Mutations in a minibinder designed against an LprI family protein

The target was a lysozyme inhibitor LprI family protein from an unclassified Anaerobiospirillum, possibly one domain of it.

Target sequence: MKKIICAAVCGAALFSASASSAELSAAYQKCLDESGGVTAAMLDCVVTESEIQDKELNRIYGLLMKSPDVEQATKDKIKAHQRAWIKYRNSAYEVFQTIEGTMYRFSGAENDLQILVRQVTFLESIAYSTGVLQ

Starting binder, 79 residues: DRYPWDDTTPEERERERDRKIKEMKEILEELKKRGASEEELKETEEIIRKVEGRPPTAAYIKIRLPYLLAKLKKMLKAQ

A model of the two together, with the target as the first chain:
């Protein structure tokens, strides 16, 4: 009885934690909260989080491309998609670059980070679907 | 390896940082010539030192570095 109850509770908690893993880090939100609305500090928060998320994107992509469990045709489609995604990401950033003011510099950078986080989530879902991630 | 979503290689990012450092140092010399305050010169030198000491990640090159350069250009224009 004691062991069975613990196992069920642990399983449910793990699924909840997994669902939130592709979001912005708690450190990012804390960094923004501490920035006091100062543009320079907010941009530092975005850069730091973008560096984390860029590394995670690279890690997952690398796992997908190196796995013998991912068909070559699938690898080719993922690669083509990532190239299109880069063009999308860059064009979205260019829109914000045309908007004047320091607040727009943060808005564009934050939007670019959101695009990046969504792409990490997308590659994660492929990695789970293919068994590359557990 | 360069990933297909990276716009730049590590080598390209290093070159871009070095170009911007050179530009910032030129701004520093021009600020001196125009009689910028001691505080403005120290701020500029600190910005240059921070850029020199930082790995040039794609996010840094794209977001932070242009902001810092624009700040220094505005400071110079105000002289």
């Amino acid at each position: 009885m004691k062991k069975i109850i613990c196992a069920a509770v642990c399983g449910a908690a793990l699924f909840s934690a997994s669902a939130s893993s592709a979001e912005l880090s708690a450190a990012y939100q804390k960094c923004l909260d501490e920035s006091g609305g100062v543009t320079a500090a907010m941009l530092d928060c975005v850069v730091t989080e973008s560096e984390i998320q860029d590394k995670e994107l690279n890690r997952i992509y690398g796992l997908l491309m190196k796995s013998p469990d991912v068909e070559q045709a699938t690898k080719d489609k993922i690669k083509a998609h990532q190239r299109a995604w880069i063009k999308y990401r860059n064009s979205a950033y260019e829109v914000f670059q045309t908007i004047e003011g320091t607040m727009y510099r943060f808005s564009g950078a934050e939007n670019d980070l959101q695009i990046l986080v969504r792409q990490v989530t997308f590659l994660e879902s492929i990695a789970y679907s293919t068994g590359v991630l557990q | 390896d360069r990933y297909p979503w990276d716009d730049t290689t590590p080598e390209e990012r290093e070159r871009e940082r070095d170009r911007k450092i050179k530009e910032m140092k030129e701004i520093l010399e021009e600020l001196k010539k125009r009689g910028a305050s001691e505080e403005e010169l120290k701020e500029t030198e600190e910005i240059i030192r921070k850029v020199e000491g930082r790995p040039p990640t794609a996010a840094y090159i794209k977001i932070r570095l242009p902001y810092l350069l624009a700040k220094l250009k505005k400071m110079l224009k105000a002289q």

The site was mostly helical, with nonpolar target residues such as L43, V47, L57, I86 and Y93 lying among the charged D44, E51, D54, R89 and D112. The binder met it with an N-terminal loop, its third helix and the loop preceding that helix. All structures and changes in binding described here were computed, and none was measured. Each step placed mutations in the current lead, initially the starting binder, and was compared with it.

Step 1 combined D6W/Y67L. The binder's loop residue D6 had grazed target I86, while Y67, in the third helix, had rested on target A40 and L43. The pair came out behind in the prediction and was dropped. W6 reached target D54, but L67 retained only L43. The smaller side chain may have covered this nonpolar patch less well, though either mutation could have been responsible.

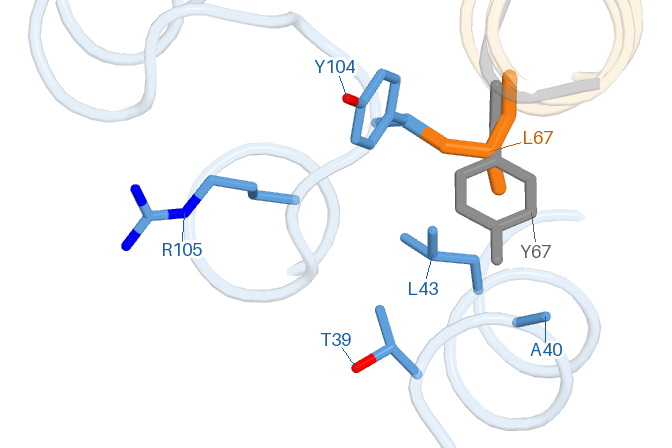
Y67L near target T39, A40, L43 and Y104, with the old side chain gray, the new one orange and target residues blue. Throughout, dashed lines are the polar contacts of just the one model drawn; the discussion ignores those that don't recur across predictions.

Step 2, W5S, replaced a loop tryptophan that had contacted target L57, Y61, Q82, W85 and I86 and hydrogen-bonded to N58. The result was a predicted gain, and this design became the current lead. S5 touched target L57 and hydrogen-bonded to D54 and, through backbone, to R89. Binder P4 gained contacts with target L57, N58 and Q82, suggesting that removing the bulky ring let the loop settle differently.

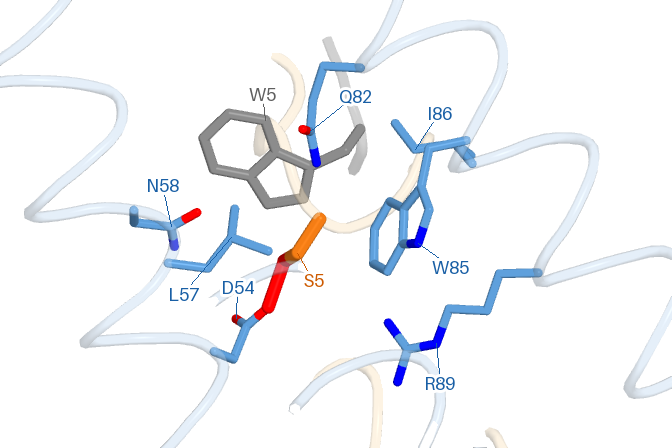
W5S among target D54, L57, N58, Q82, W85, I86 and R89.

In step 3, Y3F removed the hydroxyl from a loop residue that only brushed target N58 and I86. Predicted binding was essentially unchanged, and the lead stayed. F3 made the same faint contacts, so the hydroxyl appeared to contribute little.

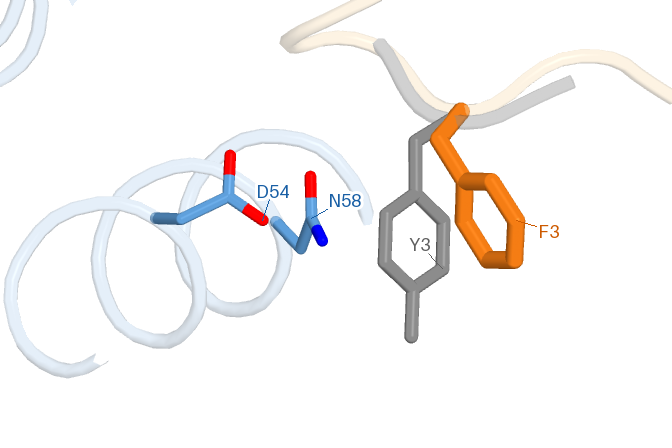
Y3F beside target D54 and N58.

Step 4 made K62R/R64L in the third helix. Binder K62 had contacted target Y93 and formed a salt bridge with D112, close to the like-charged R89; binder R64 had formed a salt bridge with target D44. The pair was expected to enhance affinity and was carried forward. R62 kept the bridge, lay against target R89 and Y93, and added a hydrogen bond to N90. L64 lay against target L43 and D44, while binder R54 took over the bridge to D44. Added nonpolar contact with that charge still paired may have helped, but the mutations were not separated.

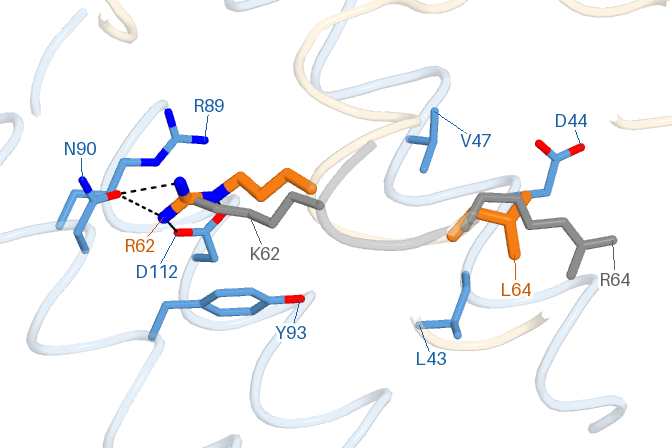
K62R/R64L with target L43, D44, R89, N90, Y93 and D112.

Step 5 introduced G53T in the second helix, where the glycine had no persistent contact with the target. The prediction hardly moved, and the mutation was not kept. T53 likewise stayed clear of the interface.

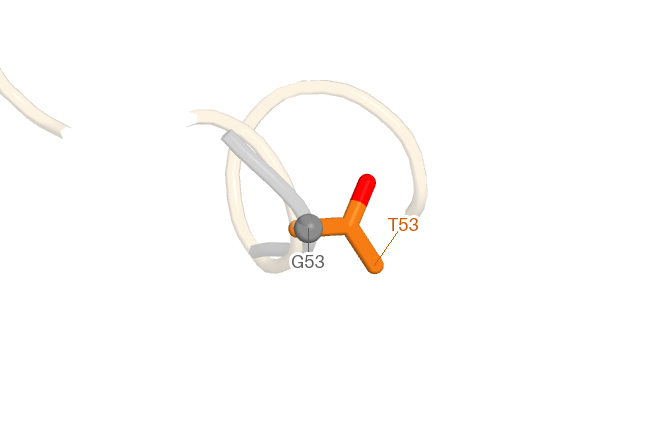
G53T, with no target residue close enough to be drawn.

In step 6, Y3G removed the loop side chain that now just grazed target I86. The design came out ahead in the prediction and became the current lead. G3 itself made little contact, but binder D7 settled against target I86 and regained a hydrogen bond to N90 lost in step 2. Since phenylalanine had made no difference, losing the ring or gaining backbone freedom may have let the loop fit better.

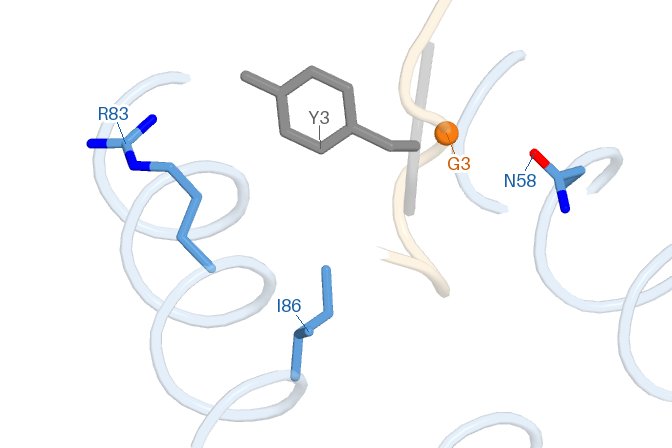
Y3G near target N58, R83 and I86.

Step 7 paired Y60K/R62K in the third helix. Binder Y60 had rested on target V47, and R62 had engaged target R89, N90, Y93 and D112. By the model, this variant was less likely to bind, and it was set aside. K62 preserved most of the arginine's interactions. K60 left target V47 for a salt bridge with E51, which lost its bridge to binder R54. Exchanging one bridge for another while giving up nonpolar contact was a plausible cost.

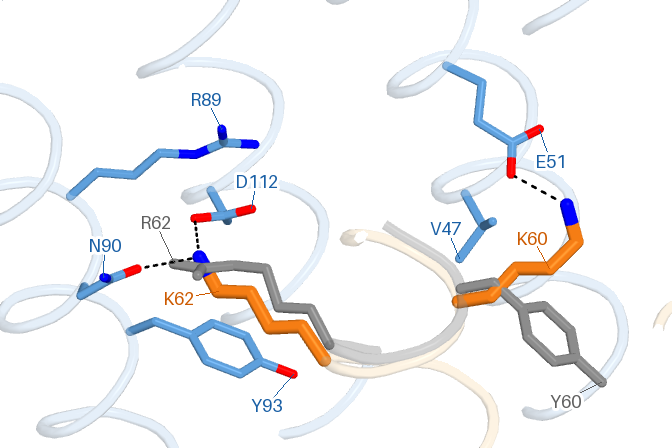
Y60K/R62K with target V47, E51, R89, N90, Y93 and D112.

Step 8 tested R2P at an N-terminal loop position that did not engage the target. No clear change in binding was predicted, so the lead stood. P2 made no lasting contact either, suggesting little need for charge here.

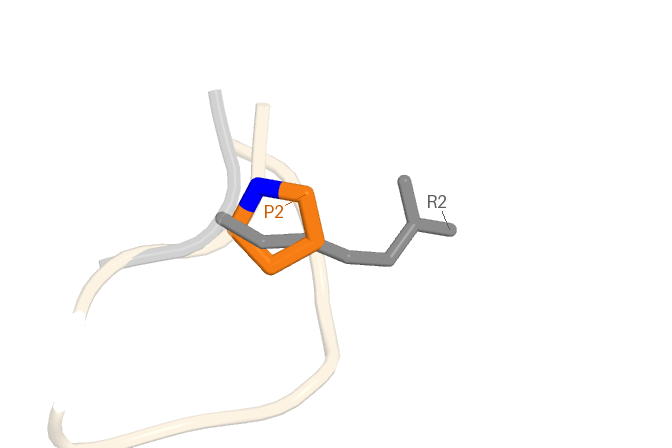
R2P, with no target residue within drawing range.

Step 9 shortened two side chains with D7A/I63S. In the binder's loop, D7 had touched target I86 and hydrogen-bonded to N90; in its third helix, I63 had sat against target L43, V47 and A109. A predicted loss followed, and neither mutation was retained. Both new residues only skimmed their former partners. The missing hydrogen bond, the vacated hydrophobic patch or both could have accounted for the result.

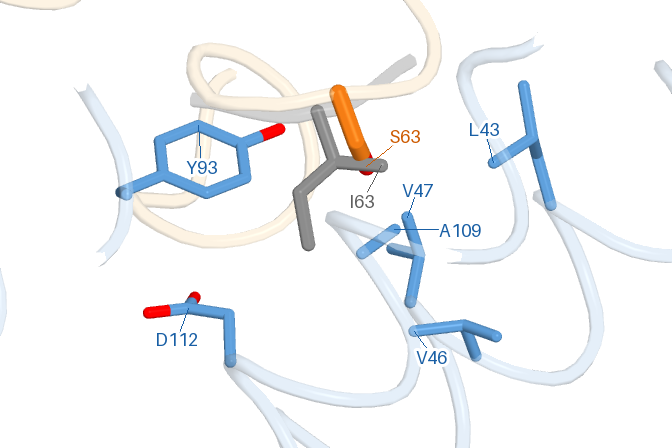
I63S facing target L43, V46, V47, Y93 and A109.

In step 10, I61M altered a third-helix residue without a regular target partner. It came out level with the current lead in the prediction and was not adopted. M61 also stayed off the target, consistent with a tolerated hydrophobic exchange outside the interface.

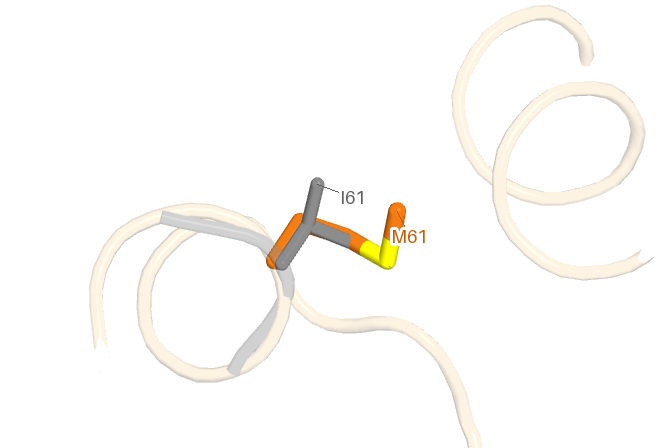
I61M, with no target residue near enough to be shown.

Step 11, A70S, added a hydroxyl to a third-helix alanine that had touched target Y104. Expected affinity remained about the same, and alanine was kept. S70 no longer held the contact, which therefore seemed to matter little.

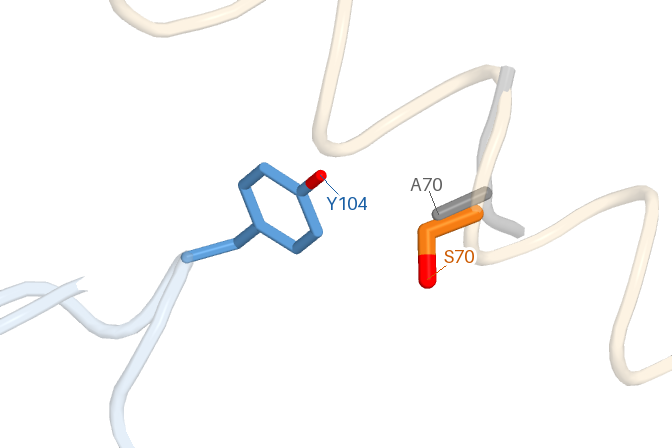
A70S beside target Y104.

Step 12 made Y60E, replacing the binder ring that lay on target V47. This mutation was expected to reduce affinity and was discarded. E60 lost that contact and sat near the like-charged target E51, whose bridge to binder R54 again disappeared. Repulsion may have contributed, but the designs with lysine and glutamate had both fallen behind, pointing to their shared loss of the V47 contact and the R54 bridge.

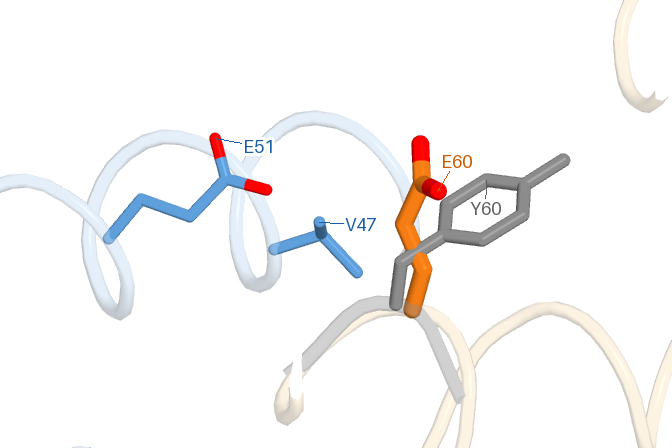
Y60E beside target V47 and E51.

Step 13 combined the loop mutations P4M/R54E. Binder P4 had fitted against target L57, N58 and Y61, with a backbone hydrogen bond to Q82, and binder R54 had bridged target D44 and E51. The pair came out behind in the prediction, leaving the lead in place. M4 still engaged target N58, Y61 and Q82, but E54 lost both salt bridges. Reversing the charge beside an acidic surface was a likely cause, although losing the rigid proline may also have mattered.

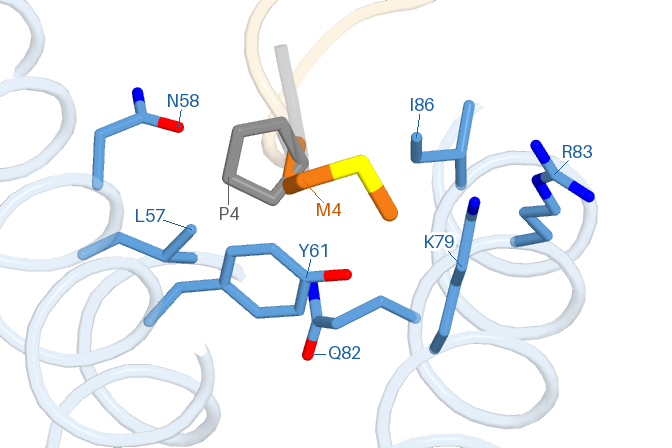
P4M among target L57, N58, Y61 and Q82.

In step 14, R62Y replaced the binder arginine that lay along target Y93, bridged D112 and hydrogen-bonded to N90 and the R89 backbone. The model rated the variant less likely to bind, and it was dropped. Y62 lost these polar interactions and scarcely reached target Y93. The rigid ring apparently could not follow the path of a flexible chain.

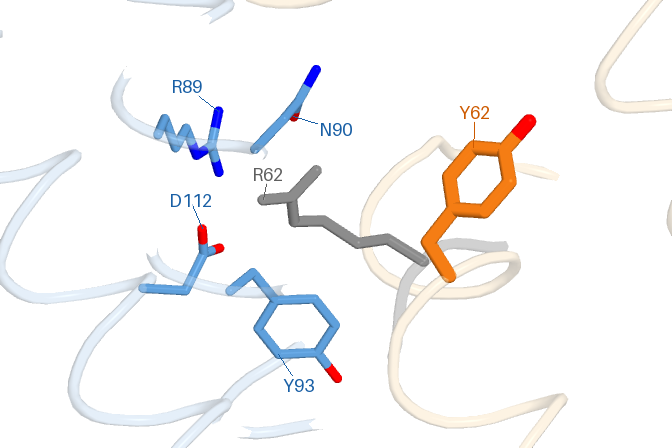
R62Y with target R89, N90, Y93 and D112.

Step 15 introduced D7Y where the binder's aspartate had contacted target I86 and N90. The outcome was a predicted loss, so aspartate stayed. Y7 still touched target I86 but hydrogen-bonded to the R83 backbone instead of N90, and binder S5 lost contact with target L57. As with alanine, the N90 bond was gone, suggesting that it helped position the loop.

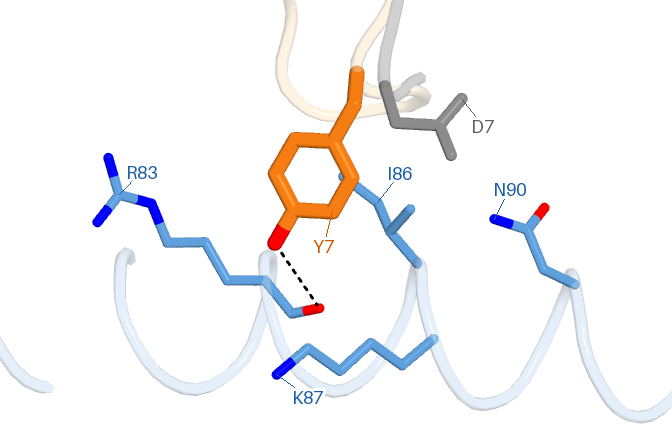
D7Y near target R83, I86, K87 and N90.

Step 16, Y67F, took the hydroxyl from a binder ring that now spanned target T39, A40, L43 and Y104. Predicted binding held steady, and the lead was unchanged. F67 kept all of these except Y104. Together with step 1, this suggested that the ring mattered more than its hydroxyl.

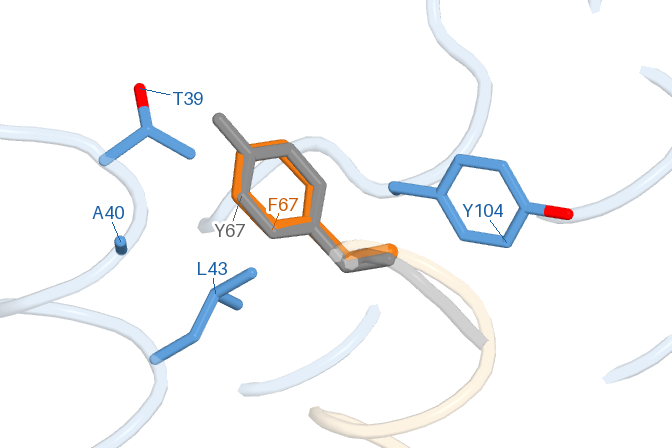
Y67F with target T39, A40, L43 and Y104.

Step 17 joined D6S/R62M. Binder D6 had sat near the like-charged target D54, while R62 had contacted target R89, N90, Y93 and D112. The prediction showed neither gain nor loss, and the pair was not kept. S6 lightly touched target R83 and I86. M62 lost the salt bridge but lay on target Y93 and formed a backbone hydrogen bond with it. A flexible chain against Y93 may have sufficed, or relief of repulsion at binder position 6 may have offset a cost.

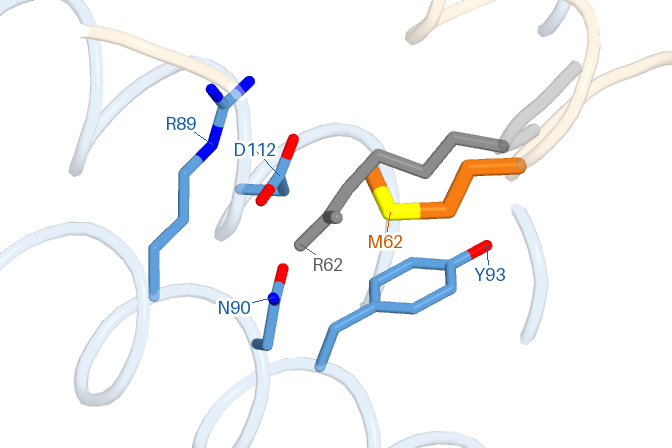
R62M with target R89, N90, Y93 and D112.

Step 18 applied R62K alone to the arginine engaging those same target residues. It was about as likely to bind as the current lead, by the model, and arginine remained. K62 preserved the interactions with target N90, Y93 and D112. This tolerance implicated Y60K in the loss at step 7 and hinted that R64L had mattered more in step 4.

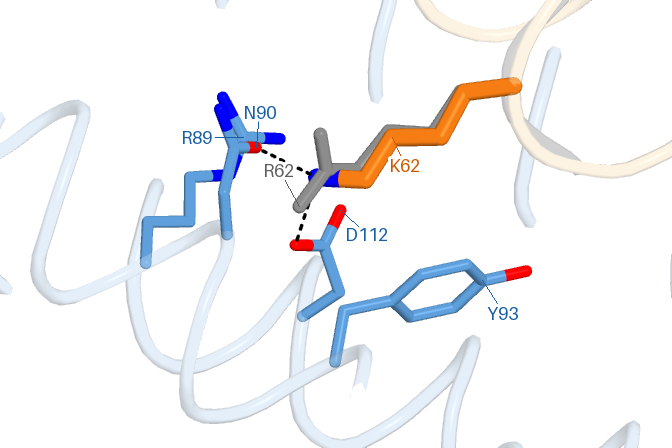
R62K with target R89, N90, Y93 and D112.

Step 19 made A59K/P66G in the third helix, where binder A59 had rested on target V47 and P66 on target Y104. The pair came out far behind in the prediction and was rejected. K59 formed a salt bridge with target D54 but pressed against the like-charged R89, and G66 lost Y104. The hydrogen bonds from binder D7 to target N90 and from binder T57 to target E51 also disappeared. Crowding by lysine, loosening of the helix by glycine or both may have disturbed the wider interface.

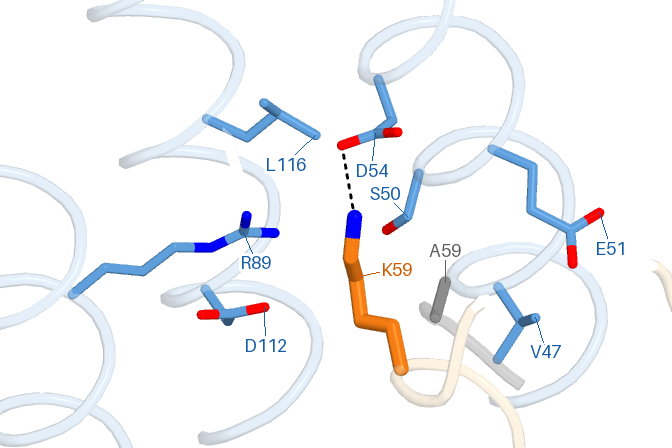
A59K among target V47, S50, E51, D54, R89 and D112.

The best design overall was the one from step 6. It carried Y3G/W5S/K62R/R64L and came out far ahead of the starting binder in the prediction, with a confidently modelled interface.

Final sequence: DRGPSDDTTPEERERERDRKIKEMKEILEELKKRGASEEELKETEEIIRKVEGRPPTAAYIRILLPYLLAKLKKMLKAQ

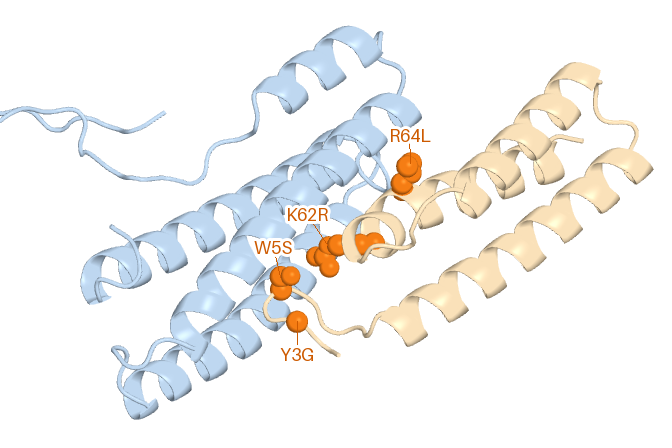
The final complex, with the target pale blue, the binder pale orange and side chains that differ from the start as orange spheres.

For this target, the predictions favored nonpolar contact from the binder's third helix: tyrosine at 60 against target V47 and, on evidence from paired mutations, small A59 beside it, I63 against target L43, V47 and A109, leucine at 64, proline at 66 and an aromatic ring at 67. Binder position 62 suited a long, flexible chain along target Y93, with arginine or lysine also reaching D112. A positive residue at binder position 54 appeared useful opposite target D44 and E51. In the binder's N-terminal loop, the predictions favored glycine at 3 and serine at 5, with P4 against target L57 and Y61 and D7 bonded to target N90. They disfavored bulky rings at binder positions 3, 5, 7 and 62, either charge at 60, and lysine at 59 combined with glycine at 66. Mutations away from the interface offered no predicted benefit.